# Shaping a minibinder against a Rieske domain

The target is a Rieske domain-containing protein from Pseudomonadota.

Target sequence: MSRYRIGNEADFPSNQVKACQAGGHNLAVYALRDGYYATQAACPHLKAPLAKGKVLDDRLIQCPWHRARFDIRTGEVMDWANFPPGIQMLNVVRKEKALQTYPIKVEDGVLYVEIAD

Starting minibinder: SGAYLMIELVALMTLNLAIEFLDKWEEADTSKERRRAFREIAKKAKKRGLDVDRMREIFEKIMKELEN

A model of the two together, with the target as the first chain:
Amino acid sequence: MSRYRIGNEADFPSNQVKACQAGGHNLAVYALRDGYYATQAACPHLKAPLAKGKVLDDRLIQCPWHRARFDIRTGEVMDWANFPPGIQMLNVVRKEKALQTYPIKVEDGVLYVEIAD
Amino acid sequence: SGAYLMIELVALMTLNLAIEFLDKWEEADTSKERRRAFREIAKKAKKRGLDVDRMREIFEKIMKELEN
């Protein structure tokens, strides 16, 4: 388990997602009401940049391309890709896949991500 | 928006090429790997007489969205 510095708490505004890189890993980092969370940067559906998506209901990240929704804390698929009309044809060959999550620790106002590598 | 780009790209392919491309796309972790995946598919598409120039145009739009 490796630990990488992401940045300061002030760099992560509430209810937003930011693209980050740590230890050669591309991440999406979220500031929610109860803390900070990290996931893989790329949507499991077709690799859309999750940091360009929307945080919904202090819980979900919605993919900007095809509107797949994932629980930010657990990575669980809440809605698979459902936009635009016709996307269902691609979903025949693109099965649901959970979002990879990583623990964040906050120490003295600094965020660290823990990644097994 | 670019929401239709991947649909448009695979619509120019045969079914078997689309499946192969999407598998390679999932396995690719870098822009270099994604471009290699497209080049391999484009060779097969050209041999089959598909519109590779249009496919490349759409593919580059997808890559621009990933890089921005």

Every structure and outcome here comes from computation, and none from measurement.

## The binder's helices and the target residues they face

Which way does binding move when binder isoleucine 19 goes to leucine and glutamate 65 to isoleucine? Downward, by prediction. In the starting design, Ile19 only grazes target Val93, while Glu65 makes a hydrogen bond to target Trp65 and a backbone hydrogen bond to target Lys52. Isoleucine's side chain cannot hydrogen bond, which may matter, but the variant has no reliable placement on the target and neither substitution is tested alone. The start remains the working design.

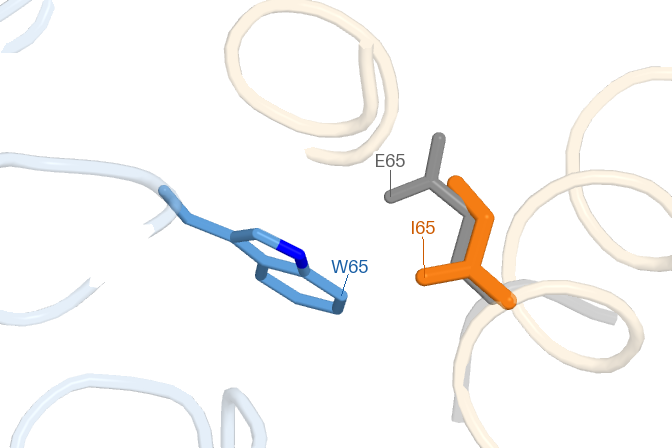
Binder glutamate 65 to isoleucine beside target Trp65, with the old side chain gray, the new one orange and the target blue. Dashes in these pictures mark polar contacts in a single prediction; the text follows the consensus of the predictions, so the two can differ.

What is the outcome of binder tyrosine 4 to glutamate? A predicted reduction in binding. Tyr4, in the first helix, rests against Pro84 in a target loop, whereas the glutamate variant finds no convincing position. Aromatic rings pair well with proline, and a charged carboxylate is probably a poor replacement for that flat surface.

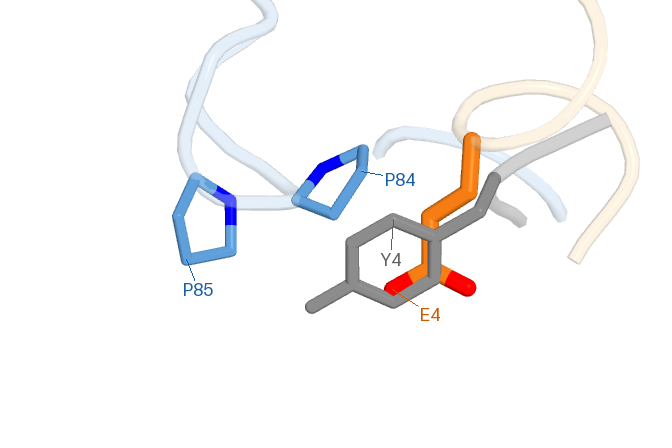
Binder tyrosine 4 to glutamate, with target Pro84 and Pro85.

Where does binder alanine 3 to tyrosine rank against the working design? Below it in modelled binding. Ala3 lies against target Phe83 and makes a backbone hydrogen bond to target His66. So close an approach may leave little room for a ring, although the new complex is too uncertain to show a clash.

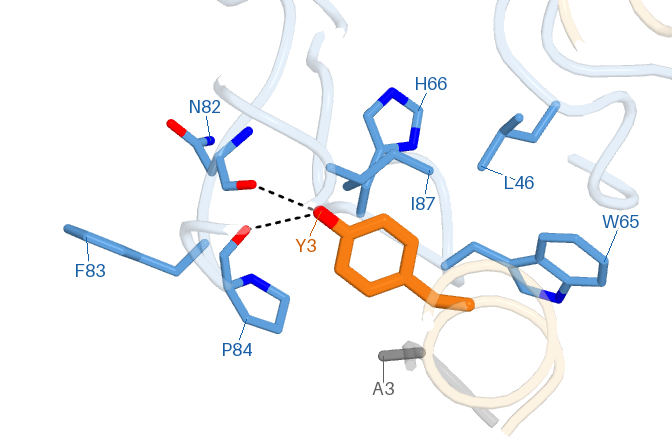
Binder alanine 3 to tyrosine, among target residues including His66, Phe83 and Pro84.

Is binder methionine 6 to leucine an upgrade? No, it is a predicted downgrade. Met6 reaches from the first helix to target Leu46 and Leu90, and with leucine the binder cannot be placed with confidence. Both side chains are hydrophobic, so the likelier problem is leucine's shorter reach or branched shape.

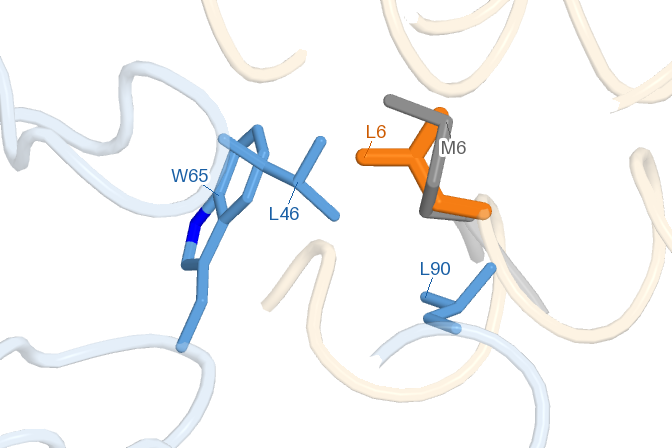
Binder methionine 6 to leucine, with target Leu46, Trp65 and Leu90.

In which direction do isoleucine 7 to leucine and glutamate 26 to tryptophan take the binder? Binding is expected to deteriorate. Ile7 nestles among target Pro84, Ile87 and Leu90, and Glu26, in the second helix, forms salt bridges with target Arg94 and Lys97. The pair reshapes a hydrophobic contact and removes a complementary charge. Either could be responsible, and no dependable structure emerges.

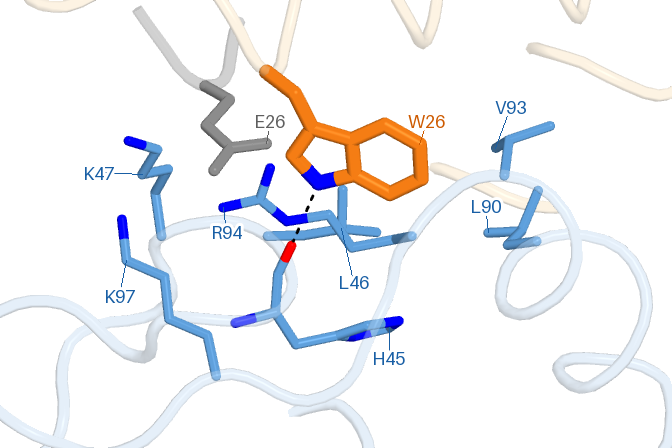
Binder glutamate 26 to tryptophan, among target residues including Lys47, Arg94 and Lys97.

What comes of binder tryptophan 25 to glutamine? Weaker computed binding. Trp25 hydrogen bonds to the backbone of target Leu46 and lies across both Leu46 and Lys47. Glutamine can also donate a hydrogen bond, but it lacks the broad ring, which suggests that packing matters here. Its own contacts are left uncertain.

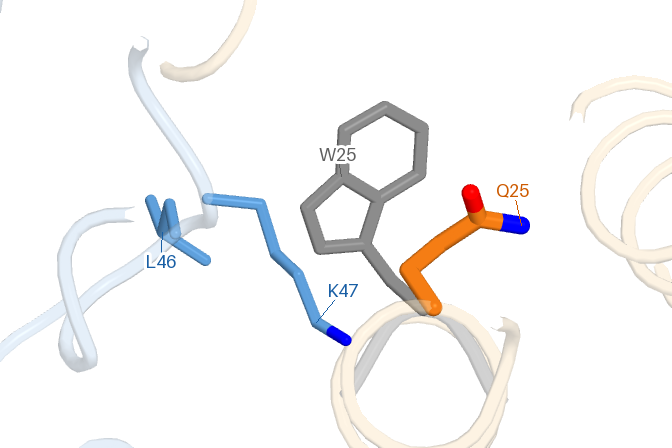
Binder tryptophan 25 to glutamine, with target Leu46 and Lys47.

How does a binder carrying leucine 22 to aspartate and leucine 66 to tryptophan rank? The prediction puts it below the working design. Leu22 brushes target Leu46, Leu90, Val93 and Arg94, while Leu66, in the fourth helix, leans on target Trp65. A charge beside mostly hydrophobic residues could be costly, as could the added bulk at position 66, but the variant has no settled arrangement to inspect.

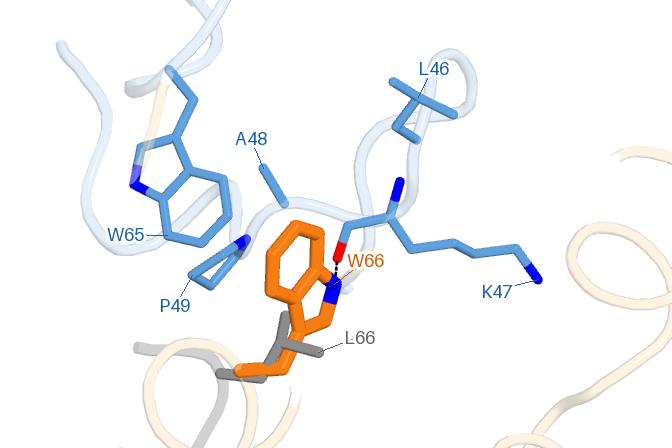
Binder leucine 66 to tryptophan, near target residues including Lys47, Pro49 and Trp65.

Do glycine 2 to proline and glutamate 65 to aspartate upgrade the binder? Yes, they are a predicted upgrade. Gly2 has no consistent contact, whereas Pro2 sits against target Trp65. Asp65 keeps glutamate's hydrogen bond to Trp65 and its backbone hydrogen bond to target Lys52. Proline suits the start of a helix and adds nonpolar surface, a plausible source of the gain, though this step cannot separate the substitutions. Both enter the working design.

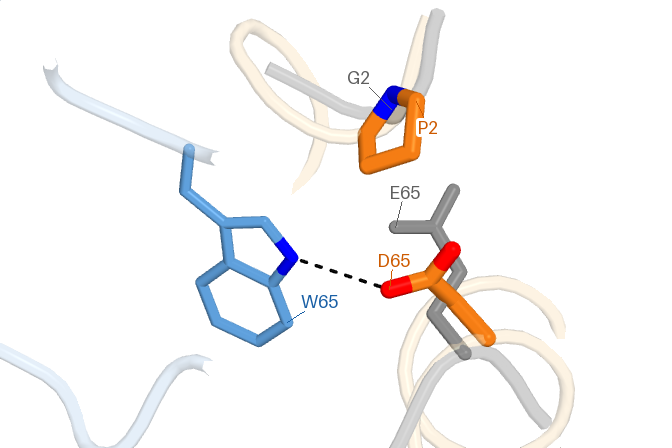
Binder glycine 2 to proline and glutamate 65 to aspartate, with target Trp65.

## The target's stretch from Pro84 to Lys97

Which way does binding go with binder isoleucine 19 to tryptophan and glutamate 26 to tryptophan? Sharply downward in the prediction. In the working design Ile19 now rests on target Val93, and Glu26 still pairs with target Arg94 and Lys97. The variant cannot be positioned reliably. Crowding and loss of charge are both reasonable suspects, but tryptophan at position 26 again comes with a second substitution.

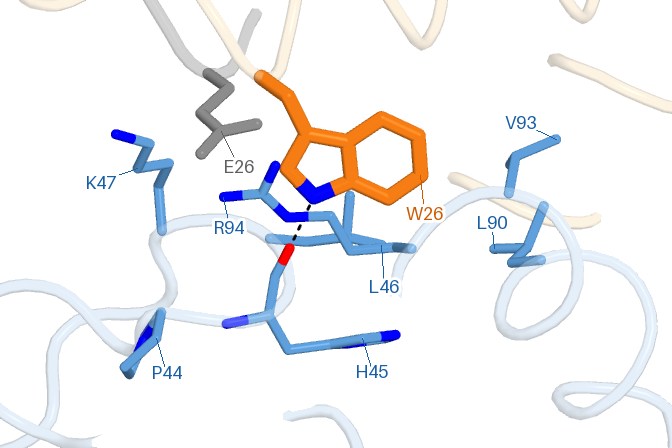
Binder glutamate 26 to tryptophan, near target residues including Lys47, Val93 and Arg94.

What results from binder isoleucine 7 to serine together with arginine 34 to valine? A large predicted reduction in binding. Ile7 meets target Pro84, Ile87 and Leu90, while Arg34, in the third helix, hardly reaches target Lys47. A small polar serine on that hydrophobic patch seems the likelier cause, although the step neither isolates it nor yields a trustworthy complex.

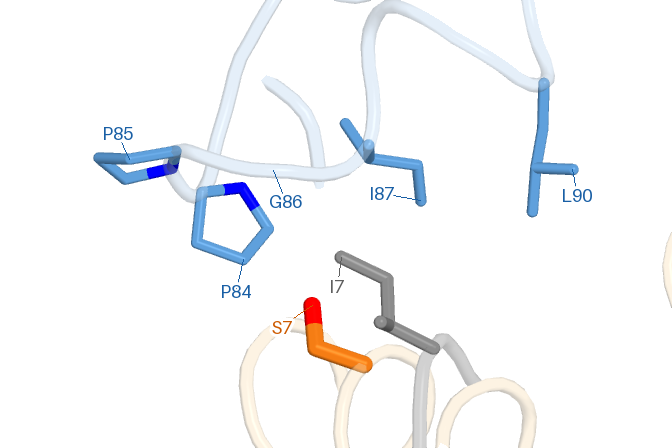
Binder isoleucine 7 to serine, with target residues including Pro84, Ile87 and Leu90.

Where does binder tyrosine 4 to methionine stand? Below the working design in computed binding. The ring that meets target Pro84 is gone, and the binder's placement becomes doubtful. Since nonpolar methionine loses ground as charged glutamate does, the preference here may be for an aromatic face in particular.

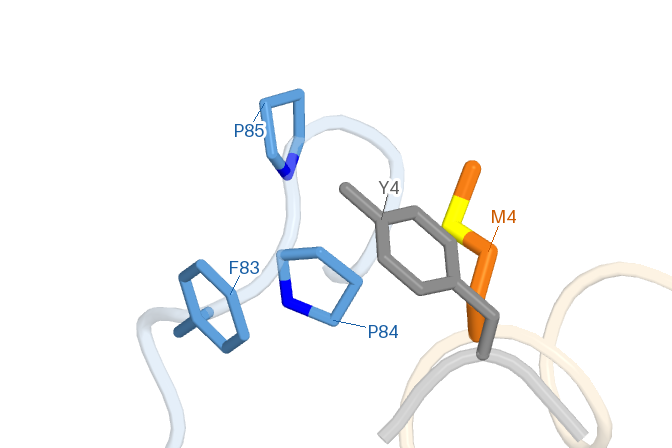
Binder tyrosine 4 to methionine, with target Phe83, Pro84 and Pro85.

Is binder glutamate 26 to aspartate an upgrade? No, it is predicted to be a sideways move. The shorter acid keeps the backbone hydrogen bond to target Lys47 and the salt bridge with Arg94, but gives up the Lys97 bridge and the packing against Arg94. Elsewhere, binder Ala3 gains contact with target Trp65. These changes appear to balance, and the working design keeps Glu26.

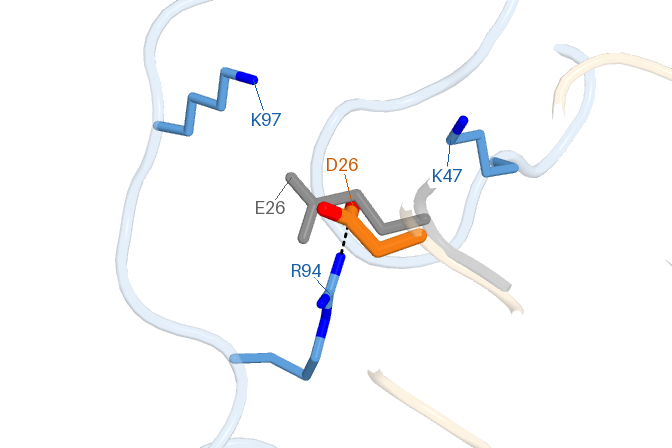
Binder glutamate 26 to aspartate, with target Lys47, Arg94 and Lys97.

## The target loops bearing Leu46 and Trp65

In which direction does binder methionine 6 to tryptophan move binding? Strongly upward, by prediction. Where Met6 touches target Leu46 and Leu90, Trp6 keeps Leu46 and trades Leu90 for Trp65 and His66. Along the same helix, binder Ala3 gains contact with target Trp65, Ile7 with target Gly86 and Ala11 with target Met89, while binder Glu26 stops packing against target Arg94.

The large ring seems to span the two target loops and seat the first helix better. That reading also fits the loss with leucine, which has less reach. Trp6 joins the working design.

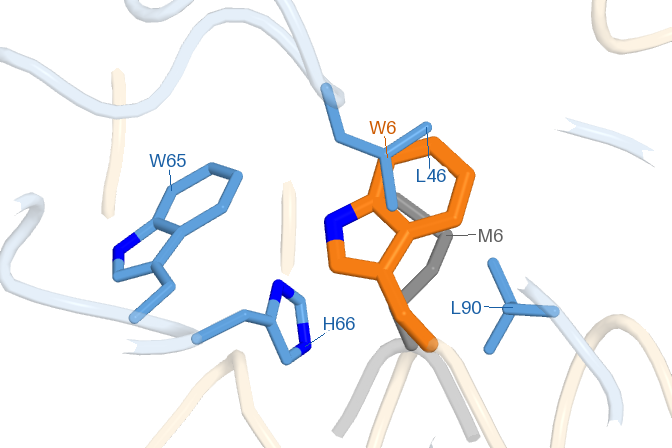
Binder methionine 6 to tryptophan, with target Leu46, Trp65, His66 and Leu90.

What is the outcome of binder alanine 11 to serine with tryptophan 25 to histidine? A steep reduction in expected binding. Ser11 still touches target Met89. His25 retains the hydrogen bonds to target Leu46 and Lys47, with its packing shifted from Lys47 to Leu46. Such similar contacts do not explain so large a drop, though both substitutions reduce hydrophobic character.

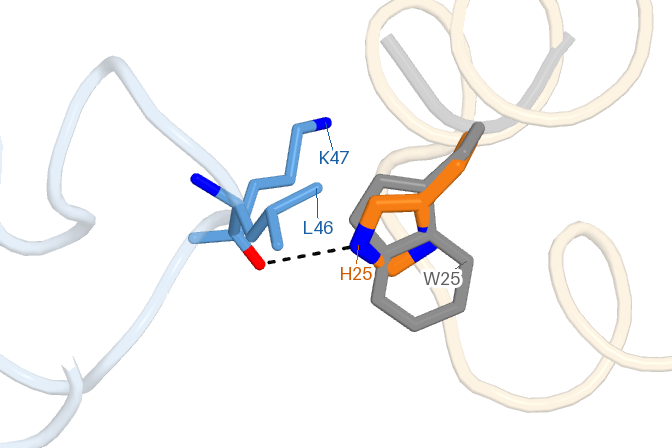
Binder tryptophan 25 to histidine, with target Leu46 and Lys47.

How does the binder rank with tryptophan 25 to leucine and glutamate 26 to valine? Far below the working design in modelled binding. The original neighbours hydrogen bond to target Leu46 and Lys47, and Glu26 bridges to target Arg94 and Lys97. Leucine and valine offer neither side-chain hydrogen bonds nor charge, so this region probably needs more than hydrophobic surface. No credible bound arrangement is found.

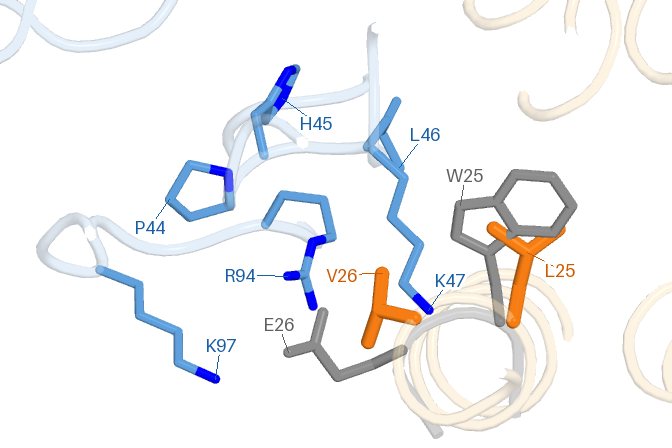
Binder tryptophan 25 to leucine and glutamate 26 to valine, near target residues including Leu46, Lys47 and Arg94.

Are binder proline 2 to tryptophan and alanine 3 to histidine an upgrade? No, they are a large predicted downgrade. Trp2 still meets target Trp65. His3 keeps target Phe83 and Pro84, but loses Trp65 and the backbone hydrogen bond to His66. Farther off, binder Ala11 leaves target Met89, and binder Trp25 loses its backbone hydrogen bond to target Lys47. Together with the tyrosine result, this suggests that position 3 needs to be small, though Trp2 may contribute.

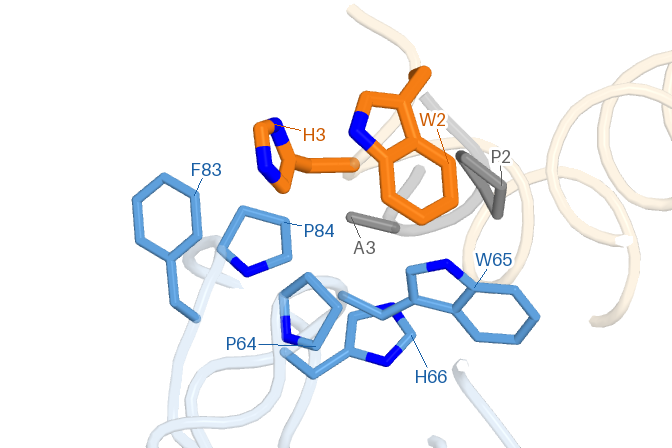
Binder proline 2 to tryptophan and alanine 3 to histidine, near target residues including Trp65, His66 and Phe83.

## Around target Lys47 and the binder's fourth helix

Which way do binder leucine 66 to phenylalanine and asparagine 68 to aspartate shift binding? It is predicted to deteriorate markedly. Phe66 keeps leucine's contact with target Trp65 and adds Lys47, while position 68 only skims target Lys52 before and after. The contacts do not account for the loss, and they show that touching more of the target is no guarantee of a better design.

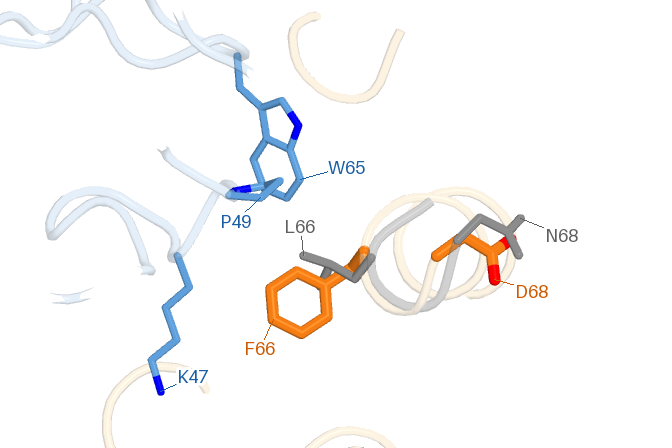
Binder leucine 66 to phenylalanine and asparagine 68 to aspartate, with target Lys47, Pro49 and Trp65.

What does binder glutamate 26 to aspartate do in the present working design? It improves predicted binding. As before, Asp26 holds the backbone hydrogen bond to target Lys47 and the salt bridge with Arg94 while releasing Lys97. Binder Ile7 also loses contact with target Ile87, so the contacts offer no clear reason for the gain. The substitution is neutral alongside Met6 and favorable alongside Trp6, which suggests that its value depends on how the rest of the binder sits. Asp26 is carried forward.

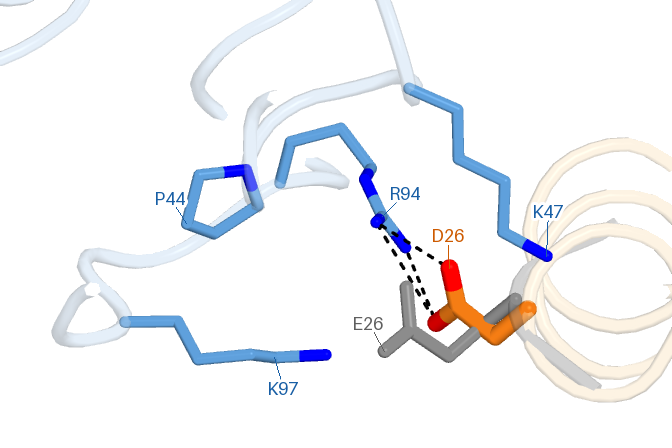
Binder glutamate 26 to aspartate, with target Pro44, Lys47, Arg94 and Lys97.

Where does the binder rank with arginine 34 to methionine and leucine 66 to isoleucine? Above the working design in computed binding. Arg34 holds a positive charge near target Lys47, and neutral Met34, which only grazes that lysine, may relieve the repulsion. Ile66 stays against target Trp65, now joined by binder Ile62. Binder Tyr4 gains target Phe83 and Ile7 regains target Ile87, while Ala11 and Leu22 lose target Met89 and Val93, respectively. Neither substitution can be credited alone, and both are kept.

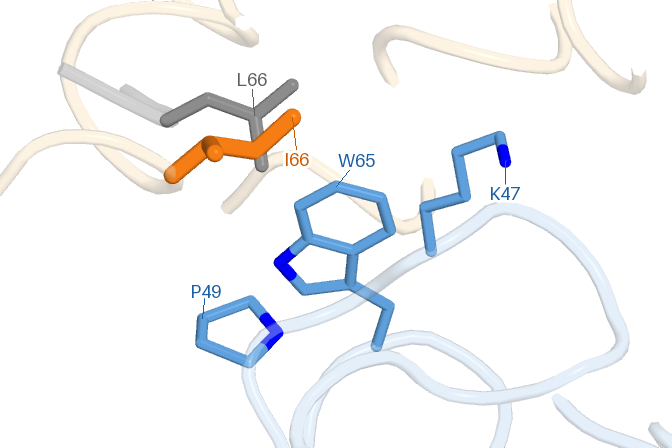
Binder leucine 66 to isoleucine, with target Lys47, Pro49 and Trp65.

## The interface as a whole

The best design carries Pro2, Trp6, Asp26, Met34, Asp65 and Ile66. It is predicted to bind far better than the start, and its interface is modelled with confidence.

Its sequence: SPAYLWIELVALMTLNLAIEFLDKWDEADTSKEMRRAFREIAKKAKKRGLDVDRMREIFEKIMKDIEN

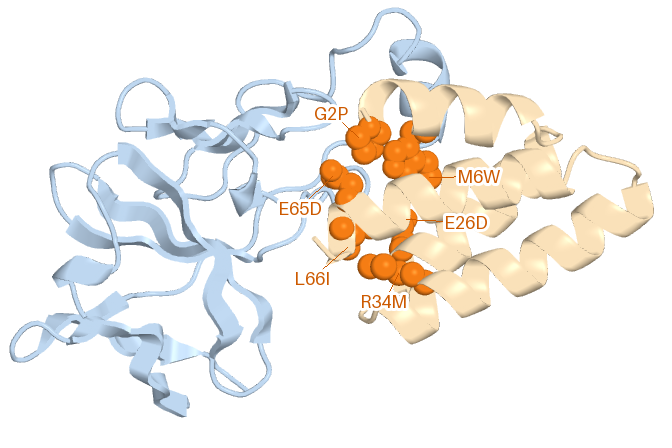
The whole final complex, with the target pale blue, the binder pale orange and the side chains that differ from the start as orange spheres.

What, then, does this target want from a binder? The predictions favor a closely fitted, largely nonpolar first helix. Binder Pro2 lies on target Trp65, a small Ala3 approaches target His66, and an aromatic Tyr4 covers target Phe83 and Pro84. Hydrophobic Ile7 and Val10 meet target Ile87 and Leu90. Tryptophan at binder position 6, spanning target Leu46, Trp65 and His66, gives the largest gain traceable to one substitution.

On the second helix, they favor Trp25 against target Leu46 and Lys47, and an acid at position 26 facing target Arg94, preferably aspartate once Trp6 is present. On the fourth, aliphatic Ile62 and Ile66 meet target Trp65, while Asp65 hydrogen bonds to it and forms a salt bridge with target Lys52.

The predictions argue against a bulky ring at binder position 3, leucine at 6, and replacing Tyr4 or Trp25. On the less certain evidence of paired substitutions, they also discourage a small polar residue at 7, losing the acid at 26 or 65, an aromatic ring at 66, and a positive charge at 34 beside target Lys47.